Researcher: The target is the probable 3-mercaptopyruvate sulfurtransferase Tum1 from Schizosaccharomyces pombe: MFSVGKKISFILPIKGVLQKLKDNAQKTVLLDATWYLPTDTKNGKKEYLESRLPGAQYFDIDEAKDHKNPLPHMLPPADEFASYVGKLGIDRNTNVIIYDRKGFFSSPRVFWTFKVFGHEHVFLFPNAFNAWKTEGLELETGEPRTPKPVVYEGAKLNKDLVASFDDIVKVIESPDAAGVHIVDARAHERFLGNVPESRPGLASGHIPTSINIPFTETTAAGITAPKPEEDLEKVFSSHGLTDKSVPIITSCGSGVTASVLFAALKECGFKDVRVYDESWSGYGKRANEDSSLLATGP

The starting minibinder is: DKTVRIRIEGLSPELLRKFAEEVQRIAEKYGVKVEIRVEGDTIEIELKGLSEDTAEWLIFELRWLAYELGIKVEVEFRKE

Here is the predicted structure of the unmutated complex.
């Protein structure tokens, strides 16, 4: 049996990463997107400064955000995104390969951010440190390399990859007519409404009509990589996601783990996937004030 | 070999049970033995026989679970 057409994956194994790094025809930048929970004692920036893949630049999710918005991790304005990545030596034609130290946890958020602003040459490198070590390659230590700043032109928010609160309301007001699946990456007990939210002022529960797929169902052990594509298809089909043309909106607590689902769905060929950037951090406040926005239980 | 120990105090019996159920599911995912002890409002969970890598992976998943459930938890591991 032969596949019709060539599948090109944005998730690269070490061999693909090394090939792009070796290619002199197009500039490639490695990004360390390591991010840890607020309650974690580790710090991604500190770890980056101690060691990194050779030449990697650090992309700080907590710095590259909308500083005027009190919600966590909201997308920055397009001009601020352009300025931020330009300082890292990235222009529109640069291949960007993104990793994080856990493997497939925070790097999908940065991948999605690049896609949202129209950057097409962006890739994920899961399990990067283990793969690097297994290949017999050394990490870079000492002072990080200083990139030559460039101008990033043409950053524009692609609304086809971002869902707003109004988009969510349209789906829940007319679920059959909308024909959209909302998929919640949070832990099952948060989805059910069985535990209080850790952030003040958030309702406990989920968006009406939404499906719960905790993001860890799509990852290998230790959140080091996505599951193989055939296993991902089983995960999605077991939740009723079989028609790859049906629009999907992913959500979670603050948009980080929803981006893991975004990447997994895109790898499986789902055509229309958006991330609801506010996620529960924004929606949960509204649902606390308006019970028609809130569902609990299965 | 490593041992991961989790101690939680002051949670409702229902929330402690739900947390313990999820810890058991995670332990089964990694093929790891789990022991659970409940004393009043305190639960102690012990995961034994871990390689260094498995312990690190488990600690991350357990911290994420605790964060998701709004639980403040102390996680430690020891070499045996």
């Amino acid at each position: 049996m032969f596949s019709v057409g060539k599948k090109i994956s944005f998730i690269l194994p070490i061999k693909g990463v090394l090939q792009k790094l070796k290619d002199n025809a197009q500039k490639t930048v490695l990004l360390d997107a390591t991010w840890y929970l607020p309650t974690d004692t580790k710090n991604g920036k500190k770890e980056y400064l101690e060691s990194r893949l050779p030449g990697a630049q650090y992309f700080d999710i907590d710095e590259a955000k909308d500083h005027k918005n009190p919600l966590p991790h909201m997308l920055p304005p397009a001009d601020e995104f352009a300025s931020y990545v330009g300082k890292l030596g990235i222009d529109r034609n640069t291949n960007v390969i993104i990793y994080d130290r856990k493997g497939f946890f925070s790097s999908p958020r940065v991948f999605w951010t690049f896609k949202v602003f129209g950057h097409e040459h962006v890739f994920l490198f899961p399990n990067a440190f283990n793969a690097w070590k297994t290949e017999g390659l050394e990490l870079e230590t000492g002072e990080p390399r200083t990139p030559k700043p460039v101008v990033y032109e043409g950053a524009k928010l692609n609304k086809d990859l971002v869902a707003s609160f109004d988009d969510i309301v349209k789906v829940i007001e007319s679920p059959d007519a909308a024909g959209v699946h909302i998929v919640d990456a949070r832990a099952h007990e948060r989805f059910l409404g069985n535990v209080p939210e850790s952030r003040p002022g958030l309702a406990s529960g989920h968006i009406p009509t939404s499906i719960n797929i905790p993001f860890t169902e799509t990852t290998a052990a230790g959140i080091t990589a996505p599951k193989p594509e055939e296993d991902l298809e089983k995960v999605f089909s077991s939740h009723g996601l079989t028609d790859k043309s049906v629009p999907i909106i992913t959500s979670c607590g603050s948009g980080v783990t929803a981006s893991v689902l975004f990447a997994a769905l895109k790898e499986c060929g789902f055509k229309d996937v958006r991330v609801y950037d506010e996620s529960w951090s924004g929606y949960g406040k509204r649902a606390n004030e308006d019970s028609s926005l809130l569902a609990t239980g299965p | 070999d490593k041992t991961v120990r989790i101690r939680i105090e002051g949670l409702s019996p229902e929330l402690l049970r739900k947390f313990a159920e999820e810890v058991q599911r995670i332990a089964e995912k990694y093929g790891v033995k789990v022991e659970i002890r409940v004393e009043g409002d305190t639960i102690e969970i012990e995961l034994k026989g871990l390689s260094e890598d498995t312990a690190e992976w488990l600690i991350f998943e357990l911290r994420w679970l605790a964060y998701e459930l709004g639980i403040k938890v102390e996680v430690e591991f020891r070499k045996e």

Modeller: Every structure and change in binding here is a prediction, not a measurement.

Researcher: What does E39D do in the binder's second strand?

Modeller: The starting design has no reliable placement on the target, so Glu39 has no contacts to describe. With the shorter acid, predicted binding is just as poor. The placement stays uncertain, and the starting design remains our template.

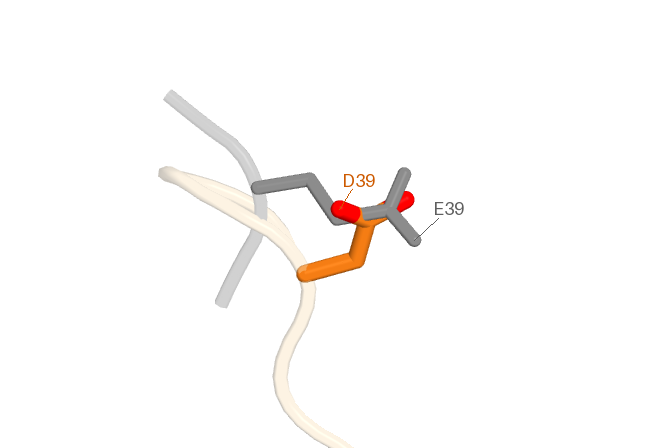
E39D, with the old side chain gray and the new one orange; target residues, otherwise blue, are too distant to draw. Only one of the repeated predictions is pictured each time, with dashes for its possible hydrogen bonds; some don't hold up in repeat predictions, and the text doesn't count them.

Researcher: And K29L/V75I?

Modeller: Binder Lys29, in the first helix, and Val75, in the fourth strand, have no assignable partners. This design is predicted to bind no better. The added hydrophobicity yields no definite pose, and neither mutation is kept.

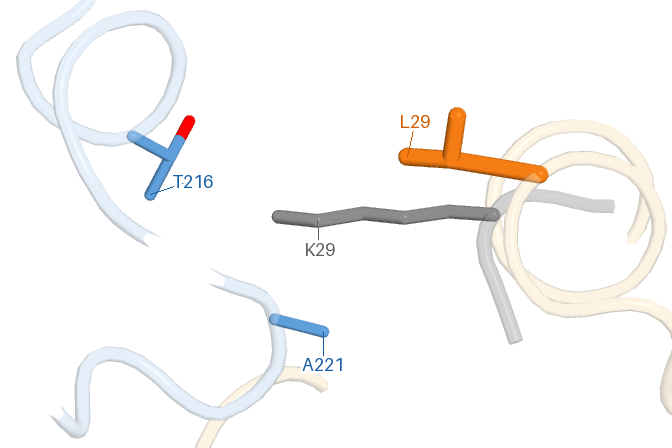
K29L, with target Thr216 and Ala221.

Researcher: What about Y30V/W64Q?

Modeller: These remove an aromatic ring from each binder helix, again at positions without defined contacts. Predicted binding stays equally poor, and the template is unchanged. Comparing two designs that both lack a dependable pose says little about either ring's value.

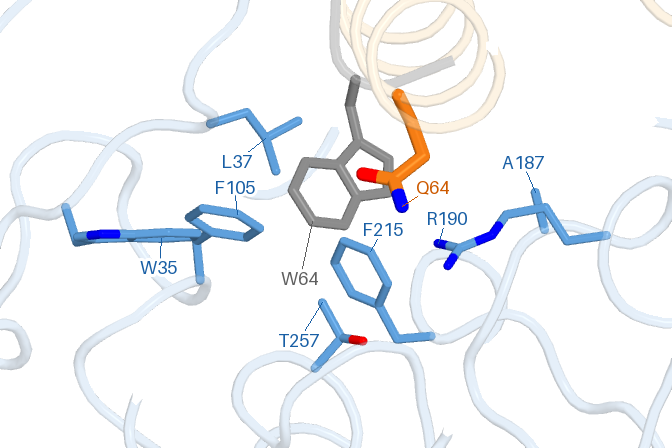
W64Q, with target residues including Leu37, Phe105, Ala187 and Phe215.

Researcher: What happens with E61Y?

Modeller: Binder Glu61 sits in the second helix, with no established partner. Predicted binding is far stronger, and this becomes the template. The binder now takes a definite pose, with Tyr61 resting against target Thr216. The ring probably covers the threonine's methyl group, whereas a glutamate would be costly to shield from water.

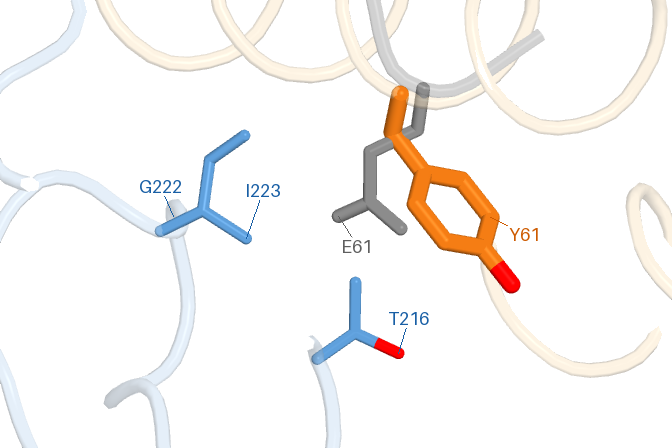
E61Y, with target Thr216, Gly222 and Ile223.

Researcher: How does V75I fare alone on this template?

Modeller: Binder Val75 has no lasting contact with the target. Predicted affinity is about the same, so valine stays. Ile75 makes no contact either. Elsewhere, binder Leu11, Trp57 and Arg63 meet target Pro196, Thr224 and Asp40 respectively, while binder Tyr67 leaves target Pro38, apparently with no net benefit.

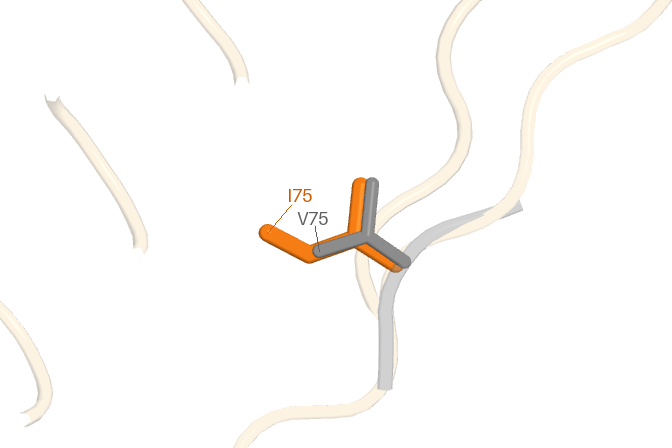
V75I, with no target residue near enough to draw.

Researcher: What comes of S12D/Q24I/K48R?

Modeller: Binder Ser12 is in a loop, Gln24 in the first helix and Lys48 in the third strand, none steadily touching the target. Predicted affinity rises, and all three join the template. Only Asp12 reaches the target, grazing its Asn194. Binder Leu15 also settles against target Glu189, and binder Arg63 against target Asp40. The mutations may adjust how the helices sit, but none can be credited individually.

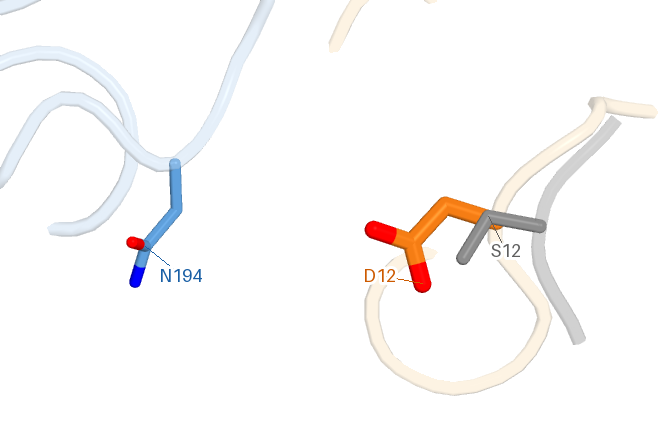
S12D, with target Asn194.

Researcher: And R63I/G70V?

Modeller: Binder Arg63, in the second helix, lies against target Asp40 and forms a salt bridge with it. Binder Gly70, in a loop, brushes target Val195. The pair is predicted to impair binding severely and is discarded. No reliable pose remains. Isoleucine cannot keep the salt bridge, and valine may strain a turn that suits glycine, so either could be responsible.

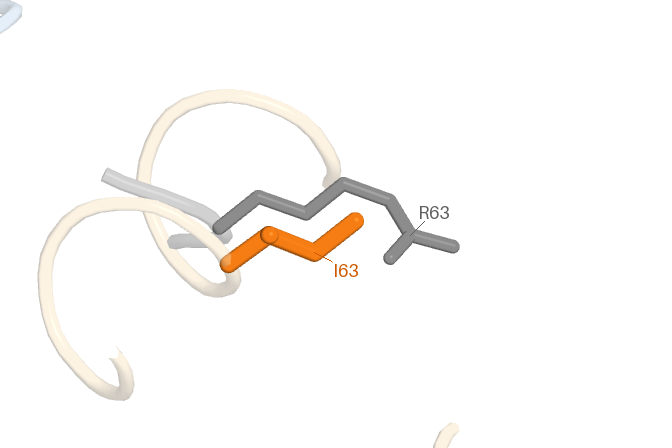
R63I, with the old binder overlaid on the new pose and no target residue within drawing range.

Researcher: What does E9S change?

Modeller: Binder Glu9, in the first strand, has no steady target partner. Predicted binding hardly moves, and the template stands. Ser9 has no partner either, suggesting that this charge matters little to the interface.

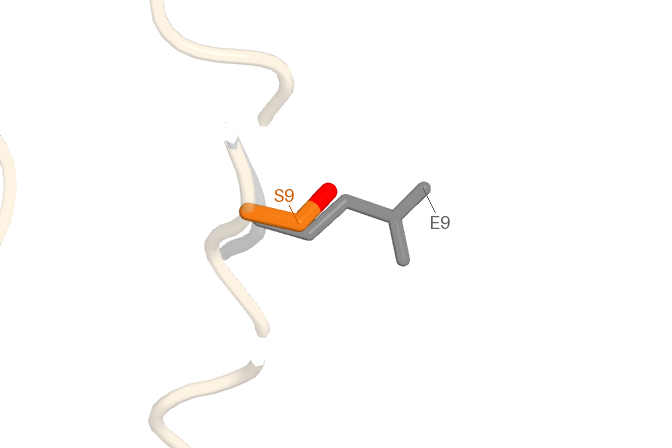
E9S, with no target residue close enough to show.

Researcher: How about the loop mutations L11V/D12N/D41G?

Modeller: Binder Asp12 lightly touches target Asn194, while binder Leu11 and Asp41 make no persistent contact. The design is predicted to bind about as well and is not adopted. Asn12 keeps the light touch, which therefore seems not to need a charge. Binder Trp64 gains packing with target Arg186, and binder Arg63 loses its packing with target Asp40.

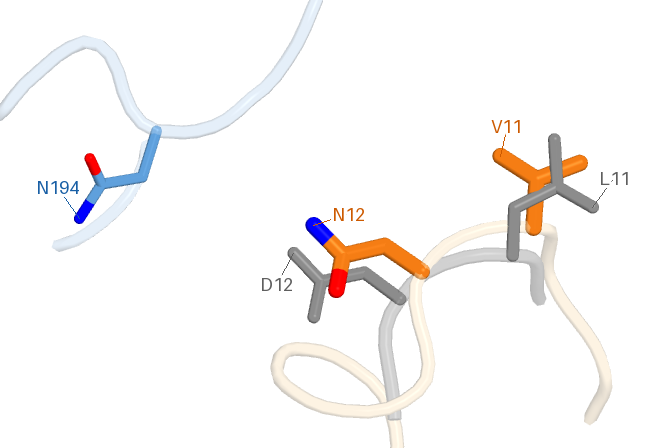
D12N and L11V, with target Asn194.

Researcher: What follows from E46T/Y67W?

Modeller: Binder Glu46, in the third strand, has no stable contact, while Tyr67, in the second helix, lies against target Leu37 and Thr39. Predicted affinity is essentially unchanged, so the template stays. The larger Trp67 also covers target Pro38. Binder Tyr30 hydrogen-bonds to the backbone of target Ala221 and Gly222, and binder Asp53 forms a salt bridge with target Lys133. Binder Arg63 loses its packing against target Asp40, possibly offsetting those gains.

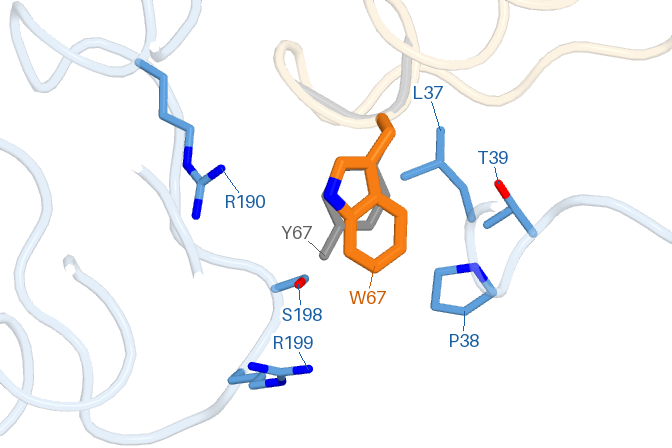
Y67W, with target residues including Leu37, Pro38 and Thr39.

Researcher: And V32I/E46T?

Modeller: Neither Val32, in a binder loop, nor Glu46 steadily engages the target. Predicted binding is slightly stronger, and both mutations enter the template. The new residues make no lasting contacts either, so contacts do not explain the gain. Threonine suits strands and isoleucine could fill out the fold, but neither effect is isolated.

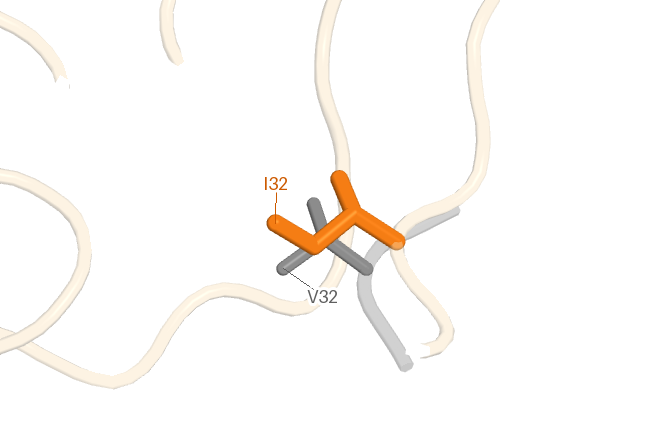
V32I, with no target residue within drawing range.

Researcher: What is the effect of L15T/E56Y/Y61H?

Modeller: Binder Leu15, in the first helix, contacts target Glu189 and Val195. In the second helix, Glu56 forms a salt bridge with target Lys102, and Tyr61 covers target Thr216. Predicted affinity falls sharply, so the template is retained. The binder no longer has a trustworthy placement. Losing a hydrophobic side chain, a charge pair and the tyrosine ring could each contribute, in unknown shares.

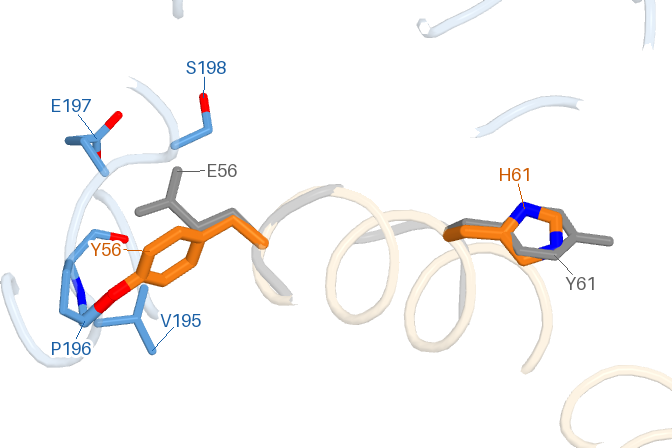
E56Y and Y61H, with the old binder overlaid on the new pose, and target Val195, Pro196, Glu197 and Ser198.

Researcher: How does T3Y/L11V/T46V do?

Modeller: Binder Thr3 and Thr46, in strands, and Leu11, in a loop, all lack steady target contacts. This design is predicted to bind slightly worse and is set aside. The replacements find no partners. As with E46T/Y67W, binder Tyr30 and Asp53 gain their polar contacts while Arg63 loses its packing. Those shifts accompanied no change before, so they do not readily explain this decline.

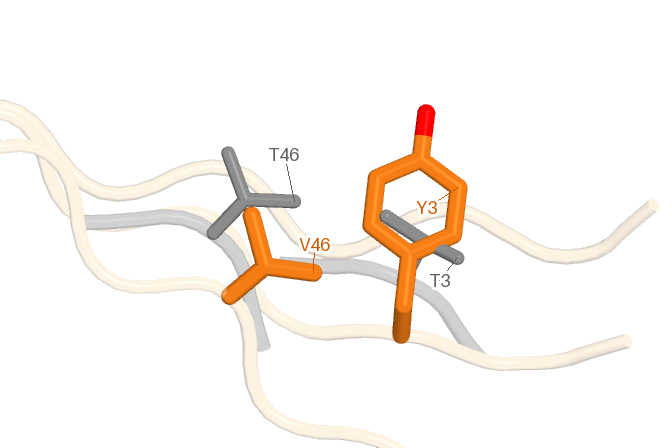
T3Y and T46V, with no target residue near enough to show.

Researcher: What about R37Y/D41G/V75I?

Modeller: Binder Arg37 and Val75, in strands, and Asp41, in a loop, have no regular target partners. Predicted binding is about level, and the template holds. The new residues also stay out of contact. Binder Lys79 comes near target Lys102, pairing like charges without an evident net cost.

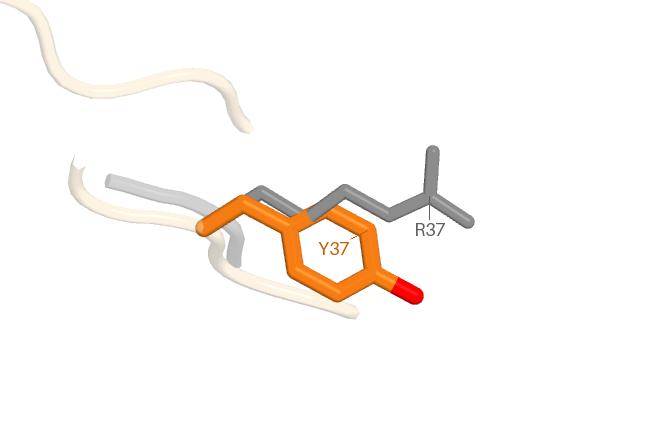
R37Y, with no target residue close enough to draw.

Researcher: Which design is best overall?

Modeller: The one carrying S12D/Q24I/V32I/E46T/K48R/E61Y, which has a confidently modelled interface and is predicted to bind far better than the start: DKTVRIRIEGLDPELLRKFAEEVIRIAEKYGIKVEIRVEGDTIEITLRGLSEDTAEWLIFYLRWLAYELGIKVEVEFRKE

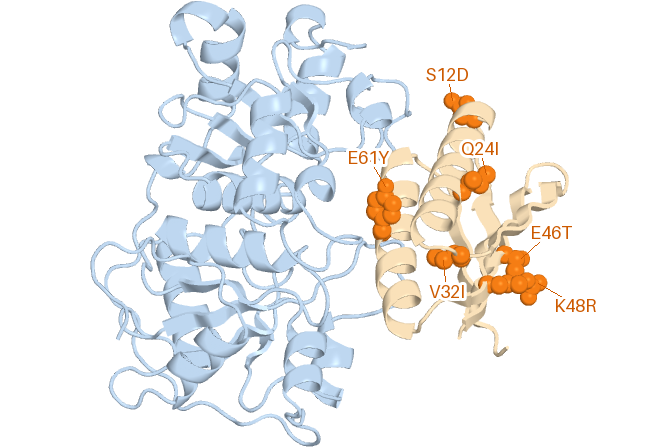
The whole final complex, with the target pale blue, the binder pale orange and side chains that differ from the start as orange spheres.

Researcher: What does this target want from a binder?

Modeller: The predictions favor an aromatic face on the binder's second helix. Tyr61 against target Thr216 has the clearest support, because its mutation alone brings a large predicted gain. Binder Trp57 meets target Ala221, Gly222 and Thr224, and binder Phe60 meets target Tyr36, Phe105 and Ile223. Binder Trp64 nestles among target Leu37, Phe105, Ala187, Phe215 and Thr216. Binder Tyr67 covers target Leu37 through Thr39, where tryptophan also seems tolerated.

Complementary charges surround that face: binder Lys18, Glu56, Arg63 and Glu68 pair with target Glu189, Lys102, Asp40 and Arg190 respectively. Binder Glu68 also hydrogen-bonds to the backbone of target Ala187, and binder Leu15 and Leu69 lean against target Glu189.

The predictions argue against glutamate at binder position 61, and against the combinations R63I/G70V and L15T/E56Y/Y61H, which remove salt bridges while altering a loop glycine or interface packing. They favor keeping the aromatic face and its charged rim intact, with more freedom in the strands.